# Changes to a minibinder against a flavodoxin domain-containing protein

The target was a flavodoxin domain-containing protein from the Terrabacteria group.

Target sequence: MKTAIVYYSQHHGNTKKLLDAIAIVDDVTLIDVTKHTAYDLNEFNLIGFASGIYFQKFSKKVLDFAKNNLPFNKKVFFIYTCGIKFPSYTVAIRAVVKEKNADIVGEYGCPGFDTFGPFKIVGGIRKGRPNENDIAKAVQFFRGILK

Starting binder sequence: QEEIKFQVIFGVLLLLAALEEGFKFNEEKAEQFIEEFLKARDEFSEKDKEEMRKLLKKYFKKILSQ

This is the structural model for those sequences.
Amino acid sequence: MKTAIVYYSQHHGNTKKLLDAIAIVDDVTLIDVTKHTAYDLNEFNLIGFASGIYFQKFSKKVLDFAKNNLPFNKKVFFIYTCGIKFPSYTVAIRAVVKEKNADIVGEYGCPGFDTFGPFKIVGGIRKGRPNENDIAKAVQFFRGILK
Amino acid sequence: QEEIKFQVIFGVLLLLAALEEGFKFNEEKAEQFIEEFLKARDEFSEKDKEEMRKLLKKYFKKILSQ
Repeated sequence: MKTAIVYYSQHHGNTKKLLDAIAIVDDVTLIDVTKHTAYDLNEFNLIGFASGIYFQKFSKKVLDFAKNNLPFNKKVFFIYTCGIKFPSYTVAIRAVVKEKNADIVGEYGCPGFDTFGPFKIVGGIRKGRPNENDIAKAVQFFRGILK
Repeated sequence: QEEIKFQVIFGVLLLLAALEEGFKFNEEKAEQFIEEFLKARDEFSEKDKEEMRKLLKKYFKKILSQ
């Protein structure tokens, strides 16, 4: 299964921590949307979208990348980090990939150190997250969808 | 109107998450928390933000007094 993960990870590197661990144990192409606005994804059988949560959804850069670059009929999955998990966080990215008739094979959301917006008033929430267990669960999640 | 209620509920849930982690709020920090929340809502008019502010202050005061 040839896999790419398209990602945005800027603040504390929370999402990148998960992806680096996955890339260590499996042959995955990591695509940074701050460096690529276009990429030929046709060679990949499985395409991940990974982001922190901004304004209650995935990064606009990831959403735009998916809209403009995702081929039809691919298997997709999502990875996200957030201060607080809500089911609505994947609504926008799910809508984008459904327009491409994608097969959504899973999602993994985990806590991450979050100083965005109001949480900076308390010096951040979820300090120390993602931790080793969160990272191990991300790898386990990814390995599970390869089967 | 329903979007304003949703945002107010979301703001209250963010406060509750901070309290669950043991952070303490005085009146000044509660007001700063609300203002930072509203800064992230640029898609709303200043009139709508003022309505959200009033509701958030009301609910924060009630929650923090318990």

All structures and effects on binding described here were computed by a prediction model, and none was measured in a laboratory.

## Helix 1 of the binder

Round 1 changed the binder from F to Y at position 10, E to W at position 21 and A to S at position 40. In helix 1, F10 had touched target Q56 and F86, while E21 had lain against target I125 and formed both a salt bridge and a backbone hydrogen bond with R126. A40, in helix 2, had touched target F55. Predicted affinity decreased, and the starting design was retained. The variant could not be placed reliably on the target, so its contacts offered no explanation.

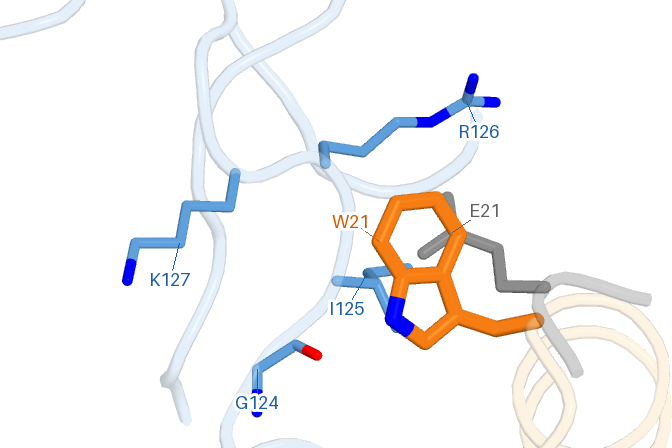
E to W at position 21 near target G124, I125, R126 and K127, with the old side chain gray, the new one orange and target residues blue. These views use one predicted model apiece and draw its polar contacts as dashes; the discussion ignores those that don't recur across predictions.

Round 2 changed only E to L at position 21, replacing the partner of target I125 and R126. This was predicted to weaken binding and was dropped. Again no dependable bound structure emerged. Neither leucine nor tryptophan can pair with arginine's positive charge, which suggested that the acidic group of E21 mattered.

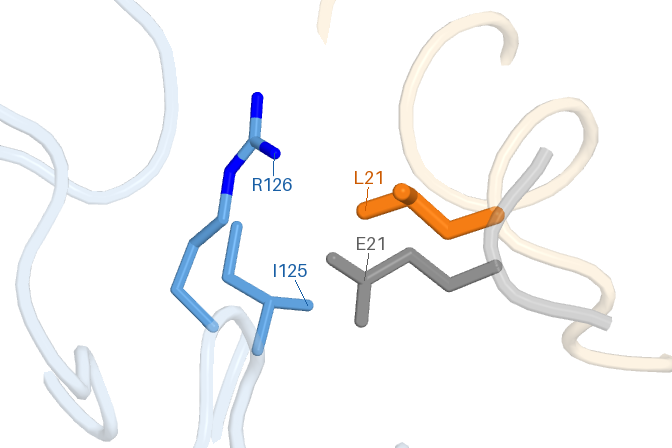
E to L at position 21, beside target I125 and R126.

Round 3 tested F to Y at position 10 alone, where the ring had rested on target Q56 and F86. The change was predicted to strengthen binding and gave the best design so far. Y10 kept both contacts and also reached target Y89, forming a hydrogen bond. The added hydroxyl probably accounted for the gain, implying that the loss in round 1 had come from one or both of the other changes.

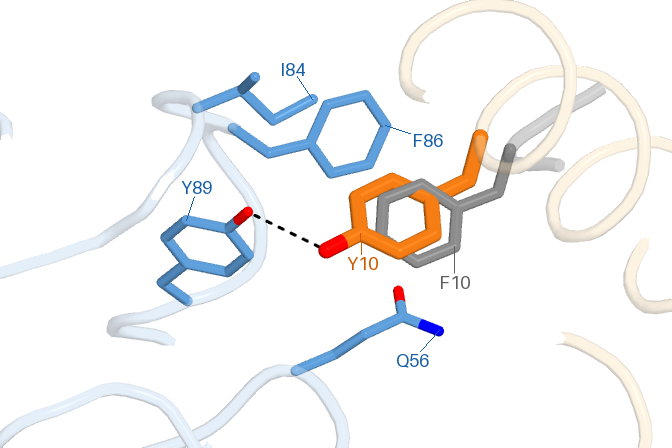
F to Y at position 10, among target Q56, I84, F86 and Y89.

## The loop after helix 1

Round 4 combined I to N at position 9 with F to H at position 23. I9, in helix 1, had made no lasting target contact, and F23, in the loop, had touched target V122. Predicted affinity increased, and both changes were carried forward. H23 stayed against V122 and formed hydrogen bonds to the target backbone at V122 and G124, while N9 remained off the interface. A ring with polar nitrogens suits exposed backbone, making histidine the likelier contributor, although neither change was tested alone.

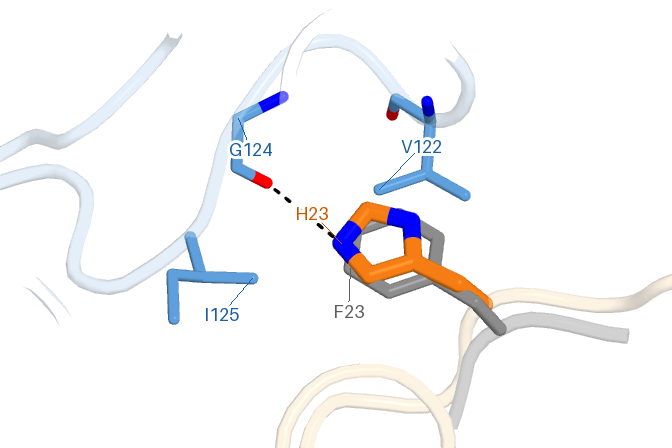
F to H at position 23, next to target V122, G124 and I125.

Round 5 introduced H to D at position 23, F to K at position 25 and A to F at position 40. H23 and F25 had both touched target V122, with H23 also bonding to the backbone, and A40 had met target F55. The set was predicted to be severely damaging and was discarded. D23 and K25 lost steady contact, while F40 still touched F55. Binder A18 now met target F119 and V122, and binder K39 came near the like charge of target K120. Replacing the rings around a nonpolar valine with charged groups plausibly loosened the loop.

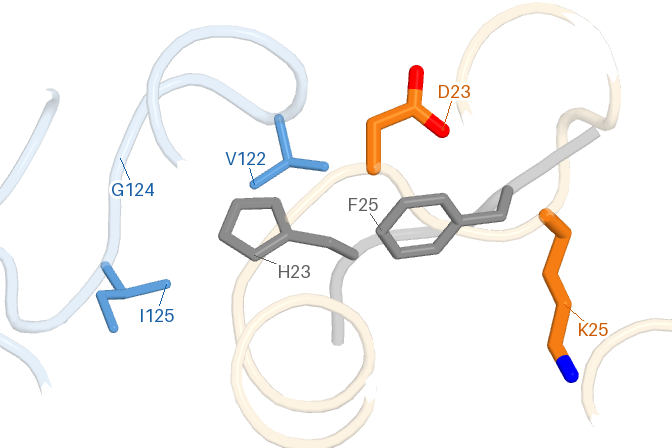
H to D at position 23 and F to K at position 25, with target V122, G124 and I125.

## The contact face of helices 1 and 2

Round 6 changed L to Y at position 14, a helix 1 site that had touched target I84 and F119. Predicted affinity decreased sharply, so leucine stayed. Y14 kept those neighbors and added target F86 and P118. Binder A17 and R41 settled against target I84 and Q56, respectively, but binder F6 lost F86. The larger, more polar side chain may have disturbed a snug nonpolar fit despite touching more of the target.

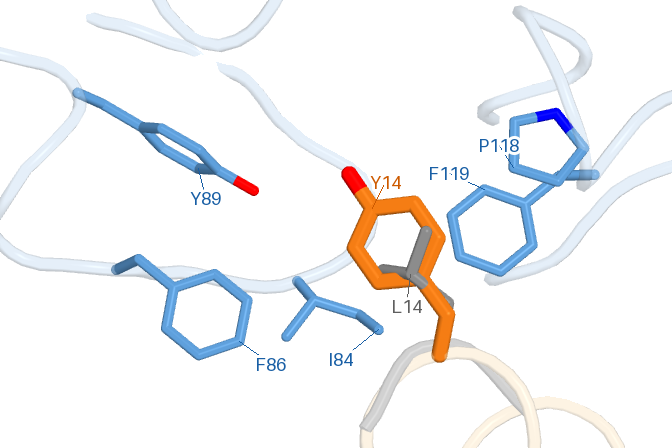
L to Y at position 14, among target I84, F86, Y89, P118 and F119.

Round 7 paired A to E at position 40 with K to R at position 54. A40 had touched target F55, whereas K54, in helix 3, had no regular target partner. The pair was predicted to be tolerated, with binding about unchanged, and was not adopted. E40 touched target F55 and F116, and R54 remained uninvolved. Any benefit from the longer reach may have been offset by placing a charge beside nonpolar rings.

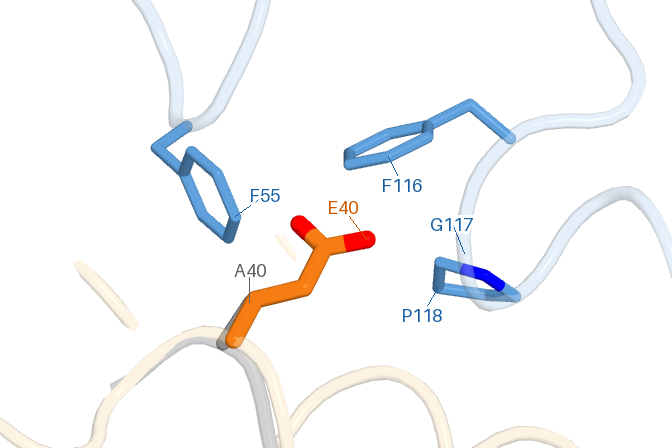
A to E at position 40, near target F55, F116, G117 and P118.

Round 8 changed A to L at position 18, K to Y at position 29 and R to T at position 41. A18 had grazed target V122 and I125, K29 had lain against I121, and R41, in the loop after helix 2, had hydrogen-bonded to Q56. The combination was predicted to weaken binding greatly and was dropped. L18 pressed against target F119, V122 and I125, but Y29 and T41 only brushed the former partners. Although binder A17 gained target I84, H23 lost its bond to G124, F33 lost F119 and A40 lost F55. Extra bulk at position 18 might have displaced neighboring contacts.

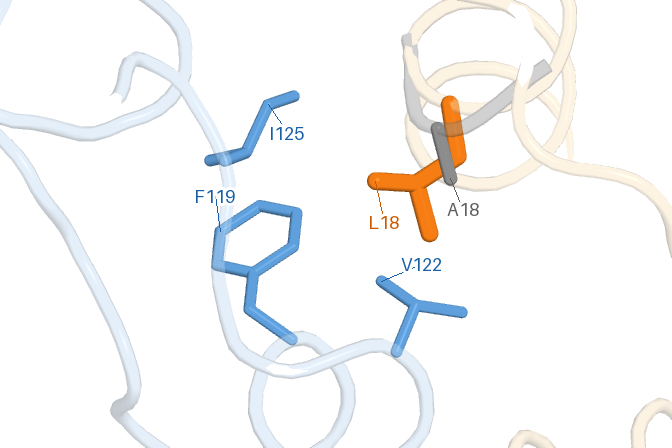
A to L at position 18, facing target F119, V122 and I125.

Round 9 combined L to H at position 14 with E to W at position 36. L14 had touched target I84 and F119. E36, in helix 2, had lain along target G117, P118, K120 and I121, forming a salt bridge with K120. The changes were predicted to be harmful and were not kept. W36 retained those neighbors without the salt bridge, H14 added target P118, and binder R41 lost its bond to target Q56. Either the missing charge pair or a polar ring at the nonpolar position 14 could have been responsible.

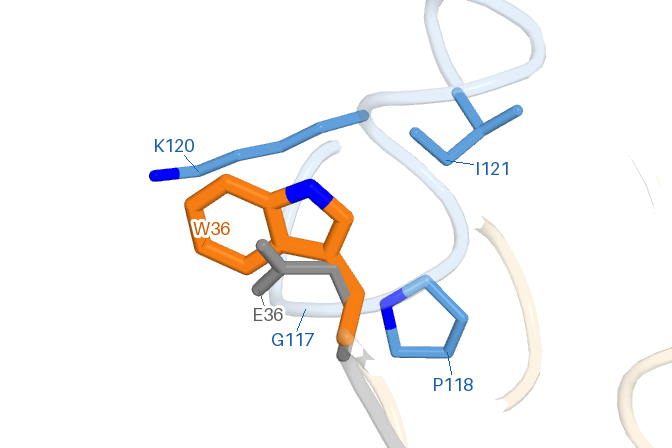
E to W at position 36, alongside target G117, P118, K120 and I121.

Round 10 changed Y to F at position 10 and A to K at position 18. Y10 had touched target Q56 and F86 and bonded to Y89, while A18 had lightly contacted V122 and I125. Predicted affinity decreased steeply, leaving the best design so far in place. No reliable complex was obtained. Removing the hydroxyl presumably undid the gain of round 3, and lysine beside nonpolar residues may have added to the cost.

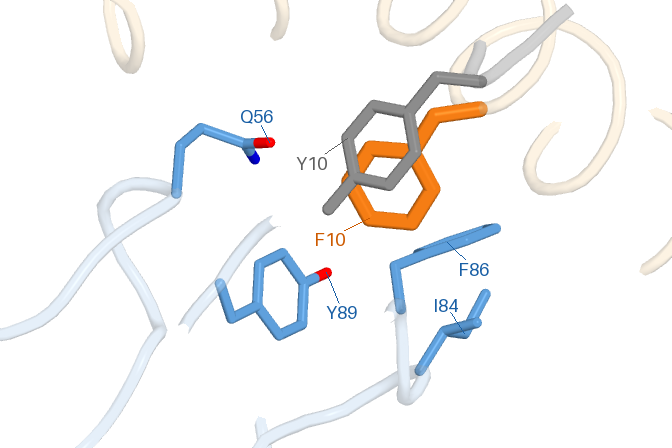
Y to F at position 10, with target Q56, I84, F86 and Y89.

Round 11 repeated Y to F at position 10, now with A to V at position 18 and Q to K at position 32. Y10 and A18 had the contacts just described, and Q32 had touched target I121. This set was predicted to weaken binding and was rejected. F10 lost target Y89, V18 met F119 and V122, and K32 stayed on I121. Binder F33 lost target F119, and R41 lost its bond to Q56. The decline was milder than in round 10, possibly because valine suited the nonpolar surroundings better than lysine.

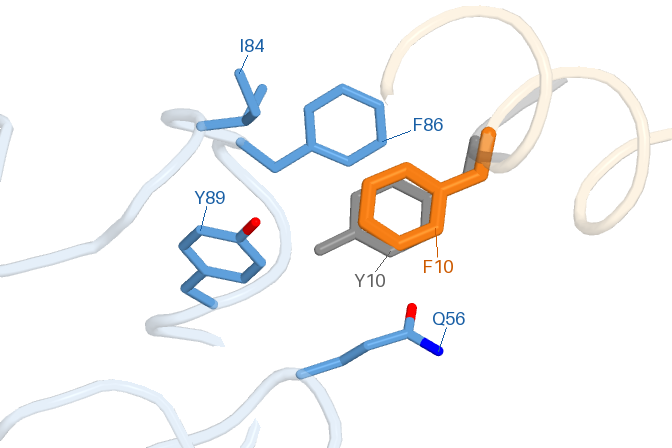
Y to F at position 10, shown against target Q56, I84, F86 and Y89.

## The loop after helix 2 and the center of the interface

Round 12 changed R to L at position 41, K to E at position 47 and Y to E at position 59. R41 had hydrogen-bonded to target Q56, and the other two, in helix 3, had made no persistent target contact. The combination was predicted to be advantageous and became the best design so far. L41 only skimmed Q56, and both glutamates stayed off the interface. Binder A17 gained target I84, F33 gained I121, and D42 replaced A40 against F55. A small repositioning or the more negative overall charge may have helped, but no single change could be credited.

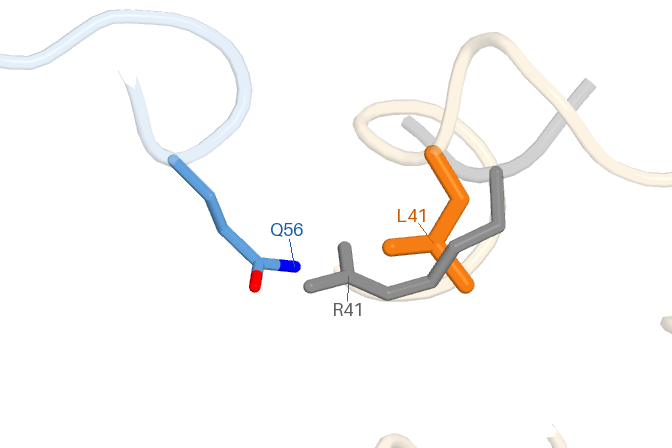
R to L at position 41, near target Q56.

Round 13 changed F to L at position 33, in helix 2, where the ring had touched target P118, F119 and I121. This was predicted to be very harmful, and phenylalanine was retained. L33 kept P118 and I121 but lost F119. Other contacts shifted, with binder A17 leaving target I84 and A40 displacing D42 at target F55. The broad aromatic ring apparently spanned this nonpolar patch in a way leucine could not.

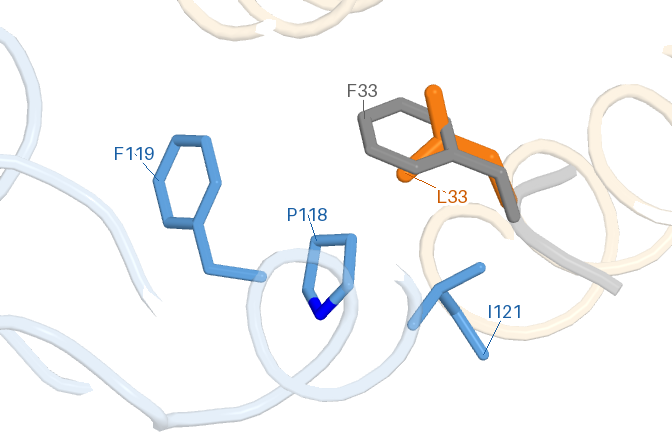
F to L at position 33, against target P118, F119 and I121.

Round 14 introduced L to P at position 13, A to M at position 18 and E to Q at position 43. L13 had touched target F86, A18 had grazed V122 and I125, and loop residue E43 had formed a salt bridge with K57. Predicted affinity decreased greatly, and none was kept. P13 still touched target F86 and M18 met F119 and V122, but Q43 lost the salt bridge. Binder H23 lost its bond to target G124, Q32 lost I121 and F33 lost F119. Proline's disruption of a helix, crowding at position 18 and the missing charge were all plausible causes.

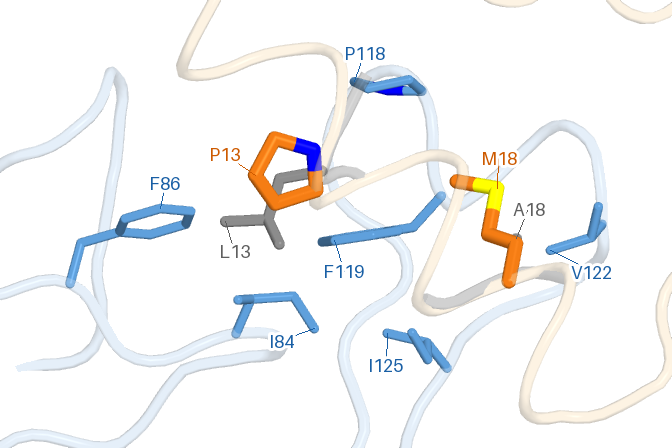
A to M at position 18 and L to P at position 13, with target I84, F86, P118, F119, V122 and I125.

Round 15 changed Y to R at position 10, L to N at position 14 and F to H at position 33. Y10 had engaged target Q56, F86 and Y89, while L14 and F33 together had covered I84, P118, F119 and I121. The set was predicted to be highly damaging and was discarded. Its placement on the target was uncertain. Making these central side chains polar probably removed much of the binder's hydrophobic contact surface.

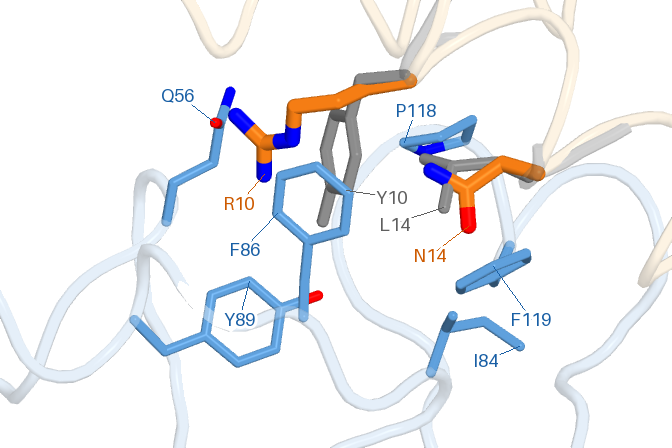
Y to R at position 10 and L to N at position 14, with the variant laid onto the earlier design's pose beside target Q56, I84, F86, Y89, P118 and F119.

## The flanks of helix 1

Round 16 changed Q to T at position 7, where glutamine had hydrogen-bonded to target Q56. The change was predicted to weaken binding, so Q7 stayed. T7 made no consistent target contact, probably because threonine was too short to reach.

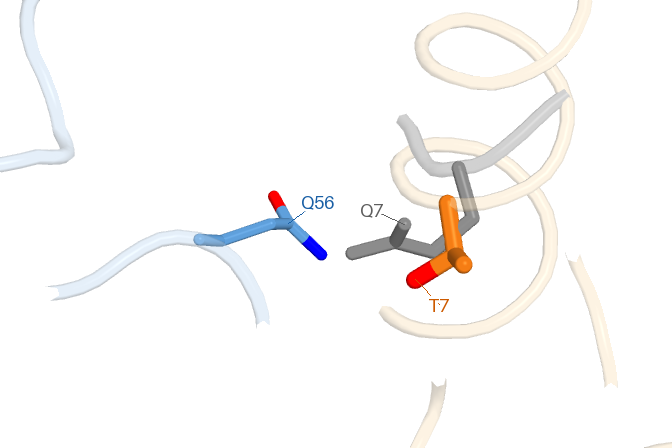
Q to T at position 7, near target Q56.

Round 17 changed L to F at position 15, which had no steady partner on the target. It was predicted to be harmless but of no clear benefit, and was not adopted. F15 also stayed out of contact, which likely explained the lack of effect.

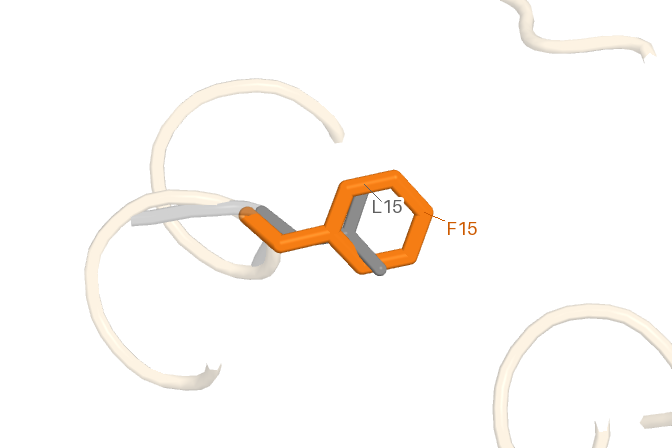
L to F at position 15, with no target residue close enough to be drawn.

## The whole interface

The best design overall came from round 12, and its predicted binding was far stronger than at the start, with a confidently modelled interface. It carried N9, Y10, H23, L41, E47 and E59.

Final binder sequence: QEEIKFQVNYGVLLLLAALEEGHKFNEEKAEQFIEEFLKALDEFSEEDKEEMRKLLKKEFKKILSQ

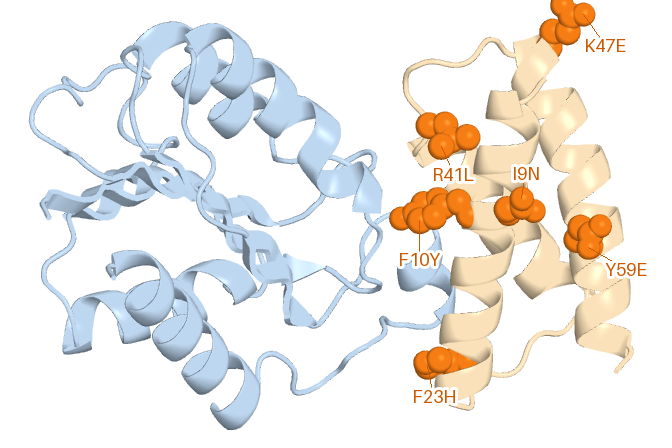
The final complex, with the target pale blue, the binder pale orange and side chains that differ from the start as orange spheres.

The predictions favored a nonpolar center, with binder L14 against target I84 and F119 and an aromatic F33 across P118, F119 and I121. Binder F6, L13, A17, F25 and F37 extended that surface. Around it, they favored hydrogen-bonding side chains with enough reach: tyrosine at position 10 for target Y89, glutamine at 7 for Q56 and, less certainly, histidine at 23 for the G124 backbone. Acidic binder residues matched the target's positive charges, with E21 at R126, E36 at K120, and D42 and E43 at K57, although only E21 was tested alone.

The predictions argued against removing those charge pairs, shrinking F33 or putting bulky or polar groups at position 14. On the evidence of combined changes only, they also disfavored charges at positions 23 and 25, proline within helix 1 and side chains larger than alanine at position 18.